The starting design is a 77-residue minibinder that lays two helices against its target, a FixH family protein from Streptomycetaceae, or possibly one domain of it.

Target sequence: MQLKLPYDTGGKEPGAKGTATLTVNPATTGGNQLTLVVAAADGKPVDVPETQLSFTLPDRDLGPLPVKLTKSGTGAWSGTAQLPLAGDWVAAVVVRSSDIDQDTETKQLTIG

Starting design: MSEEMREKLRKILKIYRSALYWYKQWQNYLILIAEQGGNASPELLENAEVSQEWYEYDRDRFYRKLIEVLEEMEKEN

Modelled complex:
């Protein structure tokens, strides 16, 4: 499962505006492998100072479950999450493009 | 106060609110861990640890940016 989250931190530096792409595998209950790629408006990966990823399941008041992300390549981070229940989860991605500029974007994902 | 400074303070305030959010999550996870009586899962322990780390990161960034603004204001006097 792949989620695309357009973002704009309001900064002026490279990477202030673009798209965060979250890959969730296998997108089922239990352990999930996570990859987050941040790309500038031209589609090229960009190394932003920090990203954050968390999951909530609003129907059950579960979370936020913060994800420990590790840099895995240019503009790329990876991690894992245990998603213990099926349902309509919300992924929240924070992109920090400078020491002060940041944006939080959310997207729903269905975990079966 | 200039509009540029107002916008900077708005961004600093967002950092502060993020720090408070993760502080609250960290405290909530500590309560859940205590309720497990020494049997907390590795996942629960990691949730607390990451929440604490994100709180501390945002807290330190907030203080640093706030000090920068205060120093800028002193130089304007």
């Amino acid at each position: 499962m792949q989620l695309k989250l357009p973002y704009d931190t309001g900064g002026k530096e490279p990477g202030a505006k673009g798209t965060a792409t979250l890959t969730v595998n296998p997108a089922t209950t239990g352990g999930n492998q996570l990859t987050l790629v941040v790309a500038a408006a031209d589609g090229k990966p960009v190394d932003v100072p920090e990203t954050q990823l968390s999951f909530t399941l609003p129907d059950r008041d579960l979370g936020p479950l913060p994800v420990k992300l590790t840099k895995s390549g240019t503009g790329a981070w990876s991690g894992t999450a245990q998603l213990p229940l099926a349902g309509d989860w919300v992924a929240a991605v924070v992109v920090r493009s400078s020491d002060i500029d940041q944006d939080t974007e959310t997207k729903q994902l269905t975990i079966g | 106060m200039s509009e540029e400074m107002r916008e900077k303070l708005r961004k600093i305030l967002k950092i502060y609110r993020s720090a408070l959010y993760w502080y609250k999550q960290w405290q909530n996870y500590l309560i859940l861990i205590a309720e497990q009586g020494g049997n907390a899962s590795p996942e629960l322990l990691e949730n607390a640890e990451v929440s604490q780390e994100w709180y501390e990161y945002d807290r330190d960034r907030f203080y640093r940016k706030l000090i920068e603004v205060l120093e800028e204001m002193e130089k304007e006097n």

One part of the interface surrounds the target's Pro64 and Pro66. The binder's Tyr21, Trp22 and Gln25 meet Pro64, Tyr29 hydrogen-bonds to its backbone, and Trp22, Asn47, Val50 and Trp54 cover Pro66. Another part surrounds the target's Ile100, a loop residue held by the binder's Lys8, Lys11, Ile12, Ile15 and Lys65. Salt bridges join the binder's Lys11, Asp58 and Arg64 to the target's Asp101, Arg96 and Asp99, respectively.

Every structure and binding outcome described here is computed, not measured. Each variant is compared with the working design, the best one found up to that point.

## D58Y + K65T

On the binder's second helix, Asp58 pairs with the target's Arg96, and Lys65 rests against its Ile100. With D58Y + K65T, predicted binding drops, and the starting design stays.

Tyr58 touches and hydrogen-bonds to the target's Gln52, while Thr65 meets its Asp99 and Ile100. These contacts probably fail to repay the lost salt bridge, although the paired replacements cannot be separated here.

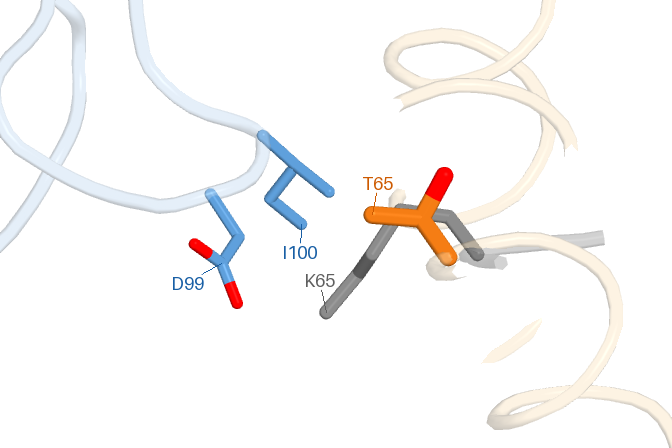
K65T beside the target's Asp99 and Ile100, with the old side chain in gray, the new one in orange and target residues in blue. These views use one predicted model apiece and draw its polar contacts as dashes; a bond that most other predictions lack is treated as absent in the text.

## K8R

The binder's Lys8, early in the first helix, lies against the target's Ile100. The K8R variant should bind about as well as the working design and is not kept.

Arg8 only grazes Ile100. The charge is preserved, and close contact from this position may matter little.

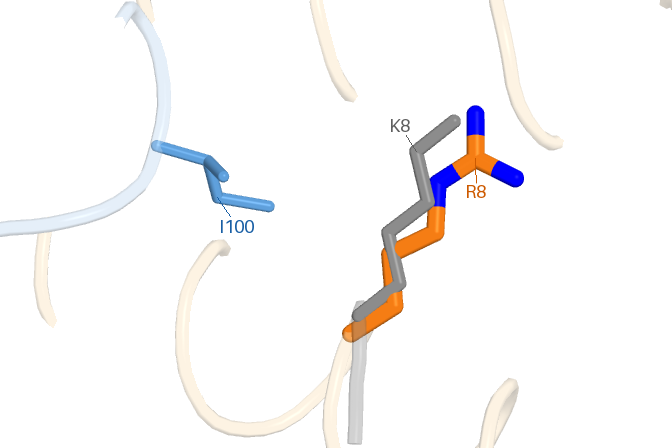
K8R near the target's Ile100.

## K11Y + D58N

The binder's Lys11 touches the target's Ile100 and pairs with its Asp101, while Asp58 pairs with its Arg96. Calculations indicate that K11Y + D58N strongly disfavors complex formation, so both are discarded.

The variant cannot be placed reliably on the target. Both replacements neutralize a salt-bridge partner, a plausible cause, but the share of each is unknown.

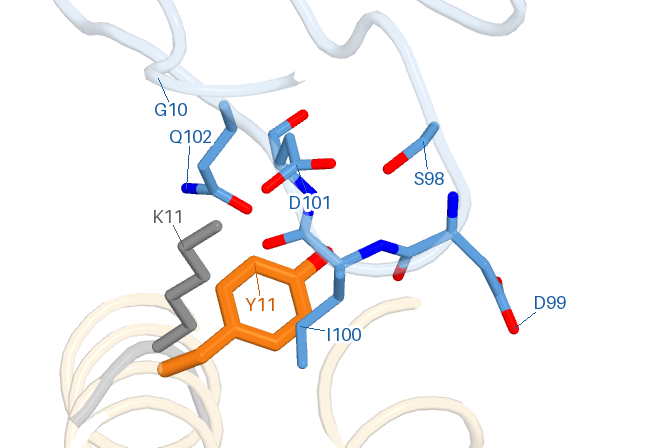
K11Y, overlaid on the earlier design's pose, with the target's Gly10 and Ser98 through Gln102.

## I15L + K65N

The binder's Ile15 and Lys65 touch the target's Ile100 from different helices. For I15L + K65N, predicted affinity rises, and this variant becomes the working design.

Asn65 keeps the Ile100 contact and hydrogen-bonds to the target's Asp99, while Leu15 only brushes its Asp99, Ile100 and Gln102. Farther off, the binder's Glu46 and Glu49 engage the target's Lys68, and Trp54 reaches its Leu53. The short amide's hydrogen bond is an attractive explanation, but neither replacement is tested alone here.

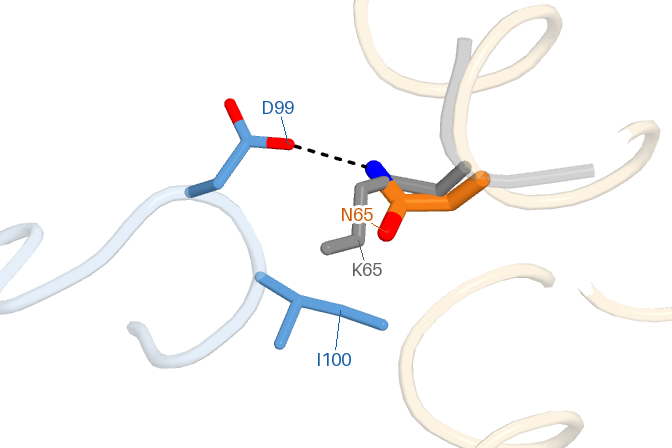
K65N with the target's Asp99 and Ile100.

## I31E + Y63I

The binder's Ile31, on the first helix, and Tyr63, on the second, make no lasting contact with the target. Benchmarked against the working design, I31E + Y63I ranks about equally for predicted binding and is set aside.

The new side chains also stay clear of the target, which likely explains why such different chemistry is tolerated.

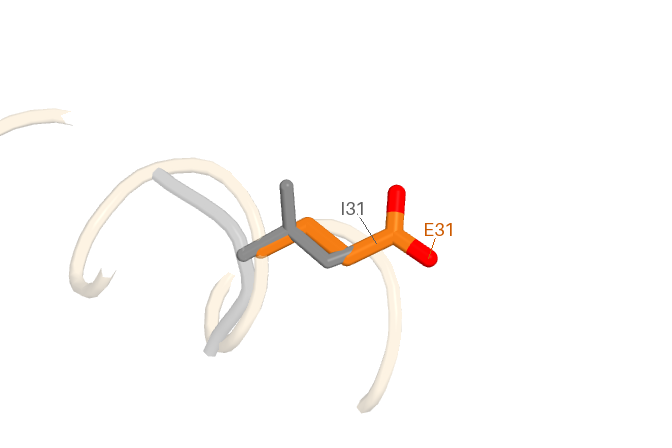
I31E, with no target residue near enough to be drawn.

## N28K

Asn28, on the binder's first helix, has no persistent partner on the target. Given N28K, modelled binding stays level, and the working design is unchanged.

Lys28 reaches the backbone of the target's Gly63 with a hydrogen bond, while the binder's Glu46 leaves the target's Lys68. A bond from a flexible lysine at the rim may gain little over bonding to water.

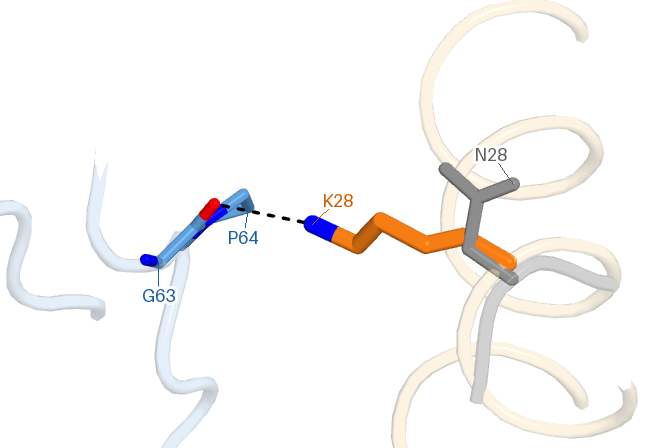
N28K beside the target's Gly63 and Pro64.

## D58Y

The binder's Asp58 pairs with the target's Arg96 but also lies near its like-charged Glu50. The D58Y variant should bind far less avidly than the working design and is dropped.

No dependable binding arrangement emerges. This time the loss belongs to position 58 alone, suggesting that the salt bridge outweighs any repulsion from Glu50. Tyrosine's bulk may contribute, though it did find room beside the target's Gln52 in the first variant.

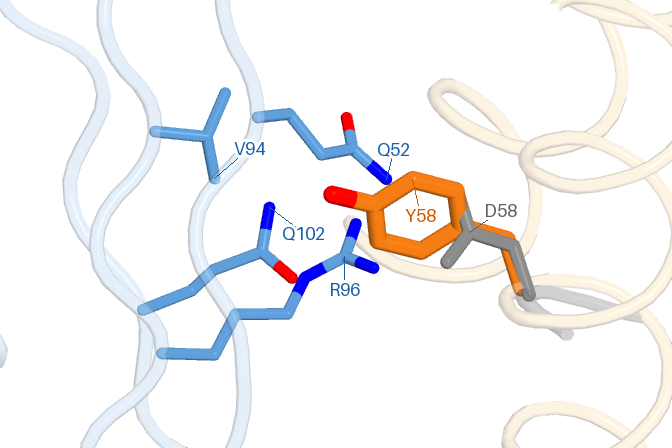
D58Y, overlaid on the earlier design's pose, among the target's Gln52, Val94, Arg96 and Gln102.

## L15V + E46D

The binder's Leu15 skims the target's Asp99, Ile100 and Gln102, and Glu46 leans on its Lys68. Calculations indicate that L15V + E46D disfavors the complex, so neither is kept.

Val15 sits against Ile100, Asp46 loses steady contact, and the binder's Trp54 leaves the target's Leu53. Shortening both side chains may loosen the fit. The contacts do not settle the cause, since N28K also lost the Lys68 contact without a predicted penalty.

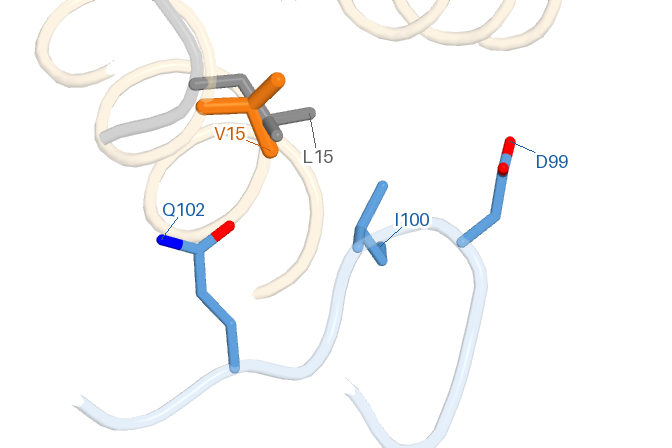
L15V with the target's Asp99, Ile100 and Gln102.

## K14Q + W54I

The binder's Lys14 just reaches the target's Gln102, while Trp54 spans its Gln52, Leu53 and Pro66. For K14Q + W54I, predicted affinity falls, and the working design stands.

Gln14 has no steady partner, and Ile54 retains only Gln52. A new salt bridge from the binder's Glu53 to the target's Lys68 does not make up the difference. Losing the broad indole ring against Pro66 seems the likelier cause, though it is not isolated.

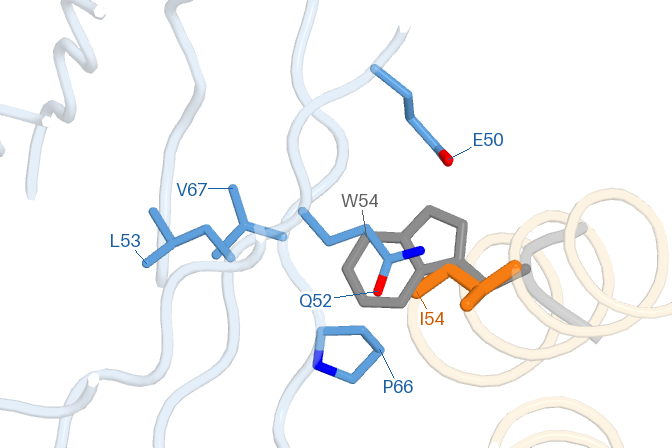
W54I with the target's Glu50, Gln52, Leu53, Pro66 and Val67.

## W54L + D58Y

The binder's Trp54 covers the target's Gln52, Leu53 and Pro66, and Asp58, a helical turn away, pairs with its Arg96. Against the working design, W54L + D58Y ranks far lower for predicted binding and is discarded.

The variant finds no well-defined position on the target. D58Y alone already has that effect, so this says little about leucine at position 54.

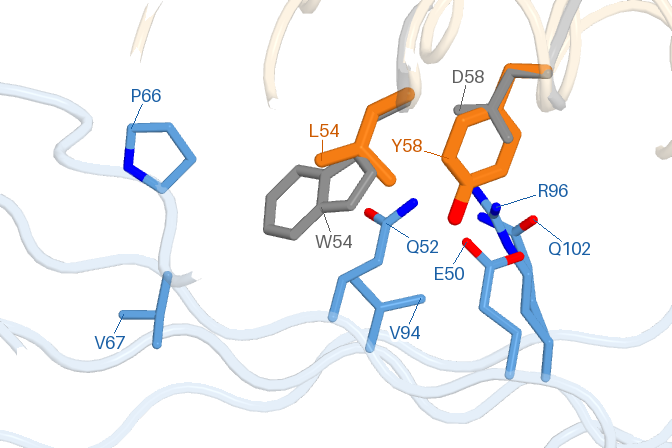
W54L + D58Y, overlaid on the earlier design's pose, with target residues including Gln52, Pro66 and Arg96.

## Y57G

Tyr57, on the binder's second helix, now makes only glancing contact with the target's Glu50. Given Y57G, predicted binding rises, and the replacement joins I15L + K65N in the working design.

Gly57 has no steady contact itself. Instead, the binder's Leu15 settles onto the target's Ile100, Lys11 hydrogen-bonds to the backbone of its Gly10, and Arg61 lies against its Arg96, giving up a salt bridge with its Asp99. The binder's Asp58 also no longer sits close to Glu50. Glycine usually destabilizes helices, but removing a bulky ring may let the neighbors seat better.

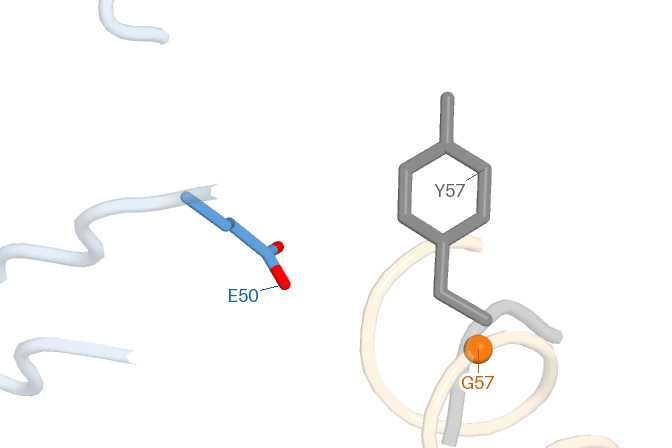
Y57G near the target's Glu50.

## K8R with Gly57 present

The binder's Lys8 still rests on the target's Ile100. The K8R variant should bind much as the new working design does, and lysine stays.

Arg8 again makes only light contact with Ile100, suggesting that either long, basic side chain serves here.

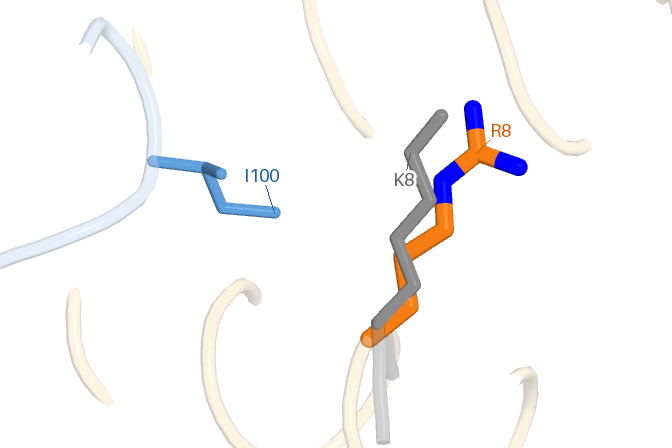
K8R and the target's Ile100.

## Q25H

The binder's Gln25, on the first helix, lies against the target's Pro64. Calculations indicate that Q25H is roughly neutral toward complex formation, and it is not adopted.

His25 keeps that contact, and the binder's Trp22 additionally touches the target's Ser54. An amide and an imidazole apparently cover the proline about equally well.

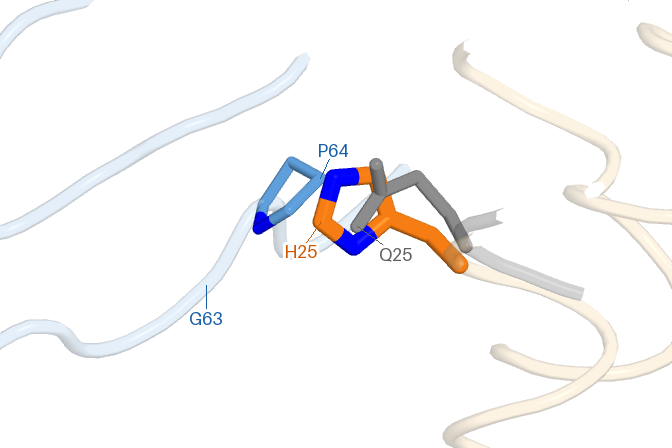
Q25H beside the target's Gly63 and Pro64.

## K8R + Y21F

The binder's Lys8 touches the target's Ile100, and Tyr21 touches its Pro64. For K8R + Y21F, predicted affinity stays level, leaving the working design as it is.

Arg8 again grazes Ile100, and Phe21 remains on Pro64, so the tyrosine hydroxyl looks dispensable. The binder's Lys11 loses its hydrogen bond to the target's Gly10, apparently at little cost.

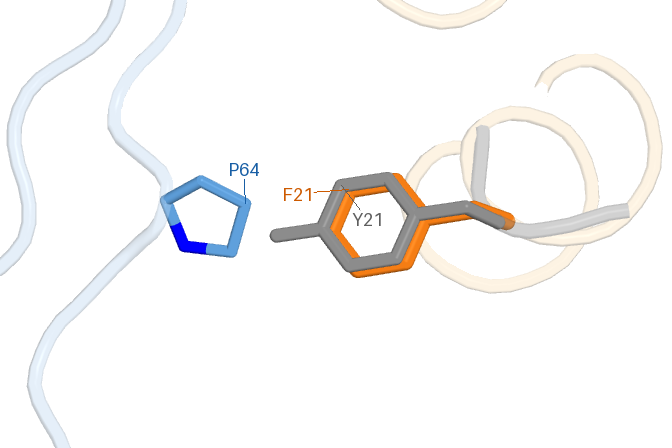
Y21F against the target's Pro64.

## L15I

The binder's Leu15 sits against the target's Ile100, and L15I restores the starting residue. Compared with the working design, this variant ranks about equally for predicted binding, so leucine remains.

Ile15 makes the same contact. This hints that Asn65 supplied the earlier gain from I15L + K65N, although Gly57 has since changed the setting.

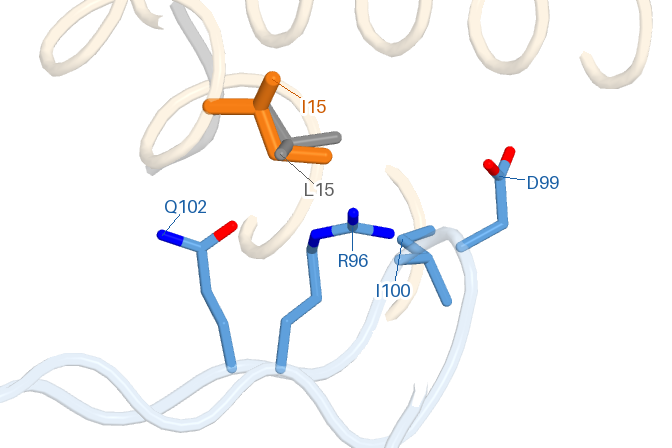
L15I with the target's Arg96, Asp99, Ile100 and Gln102.

## V50T

The binder's Val50, on the second helix, touches the target's Pro66 and Lys68. Given V50T, modelled binding holds level, and the replacement is not kept.

Thr50 stays on Pro66 but loses Lys68. Threonine's similar branched shape probably preserves the more useful contact.

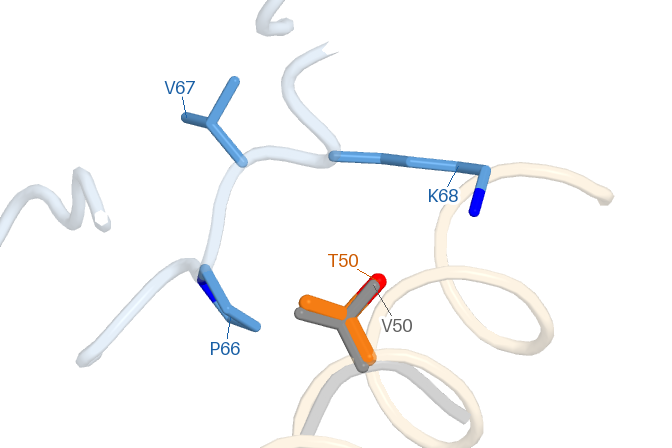
V50T with the target's Pro66, Val67 and Lys68.

## The final design and what the target wants

The best design carries I15L + Y57G + K65N. It is predicted to bind far better than the start, with a confidently modelled interface.

Final sequence: MSEEMREKLRKILKLYRSALYWYKQWQNYLILIAEQGGNASPELLENAEVSQEWYEGDRDRFYRNLIEVLEEMEKEN

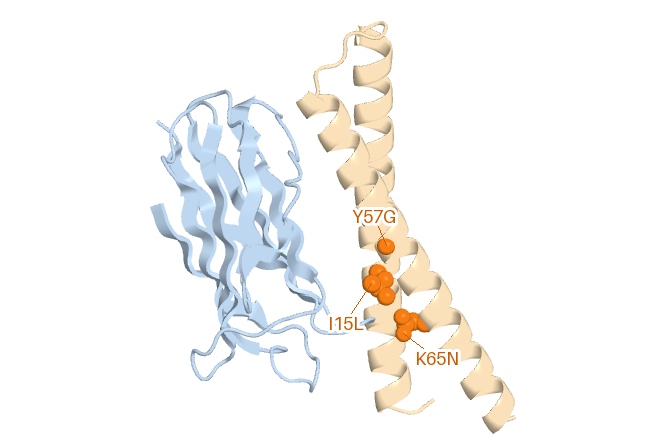
The final complex, with the target in pale blue, the binder in pale orange and side chains that differ from the start as orange spheres.

The predictions most clearly favor keeping the binder's Asp58 opposite the target's Arg96. Every variant that replaces it fares worse, including tyrosine alone. Nearby, they favor glycine over a bulky tyrosine at binder position 57.

At the target's Asp99 to Asp101 loop, the favored design surrounds Ile100 with aliphatic surface, from Ile12 and either leucine or isoleucine at position 15, and offers polar partners to the acids. The binder's Lys11 pairs with Asp101, while Arg64 and Asn65 engage Asp99. Support for Lys11 and Asn65 comes from paired replacements, and Ile12 and Arg64 are untested.

Over the target's Pro64 and Pro66, the modelled interface relies on aromatic rings, including the binder's Trp54 and the untested Trp22 and Tyr29. Smaller aliphatic residues at position 54 appear only in losing pairs, as do Val15 and Asp46, so all are best treated with caution. Conservative replacements at binder positions 8, 21, 25 and 50 are tolerated, but neither these nor an extra hydrogen bond at the rim brings a predicted gain.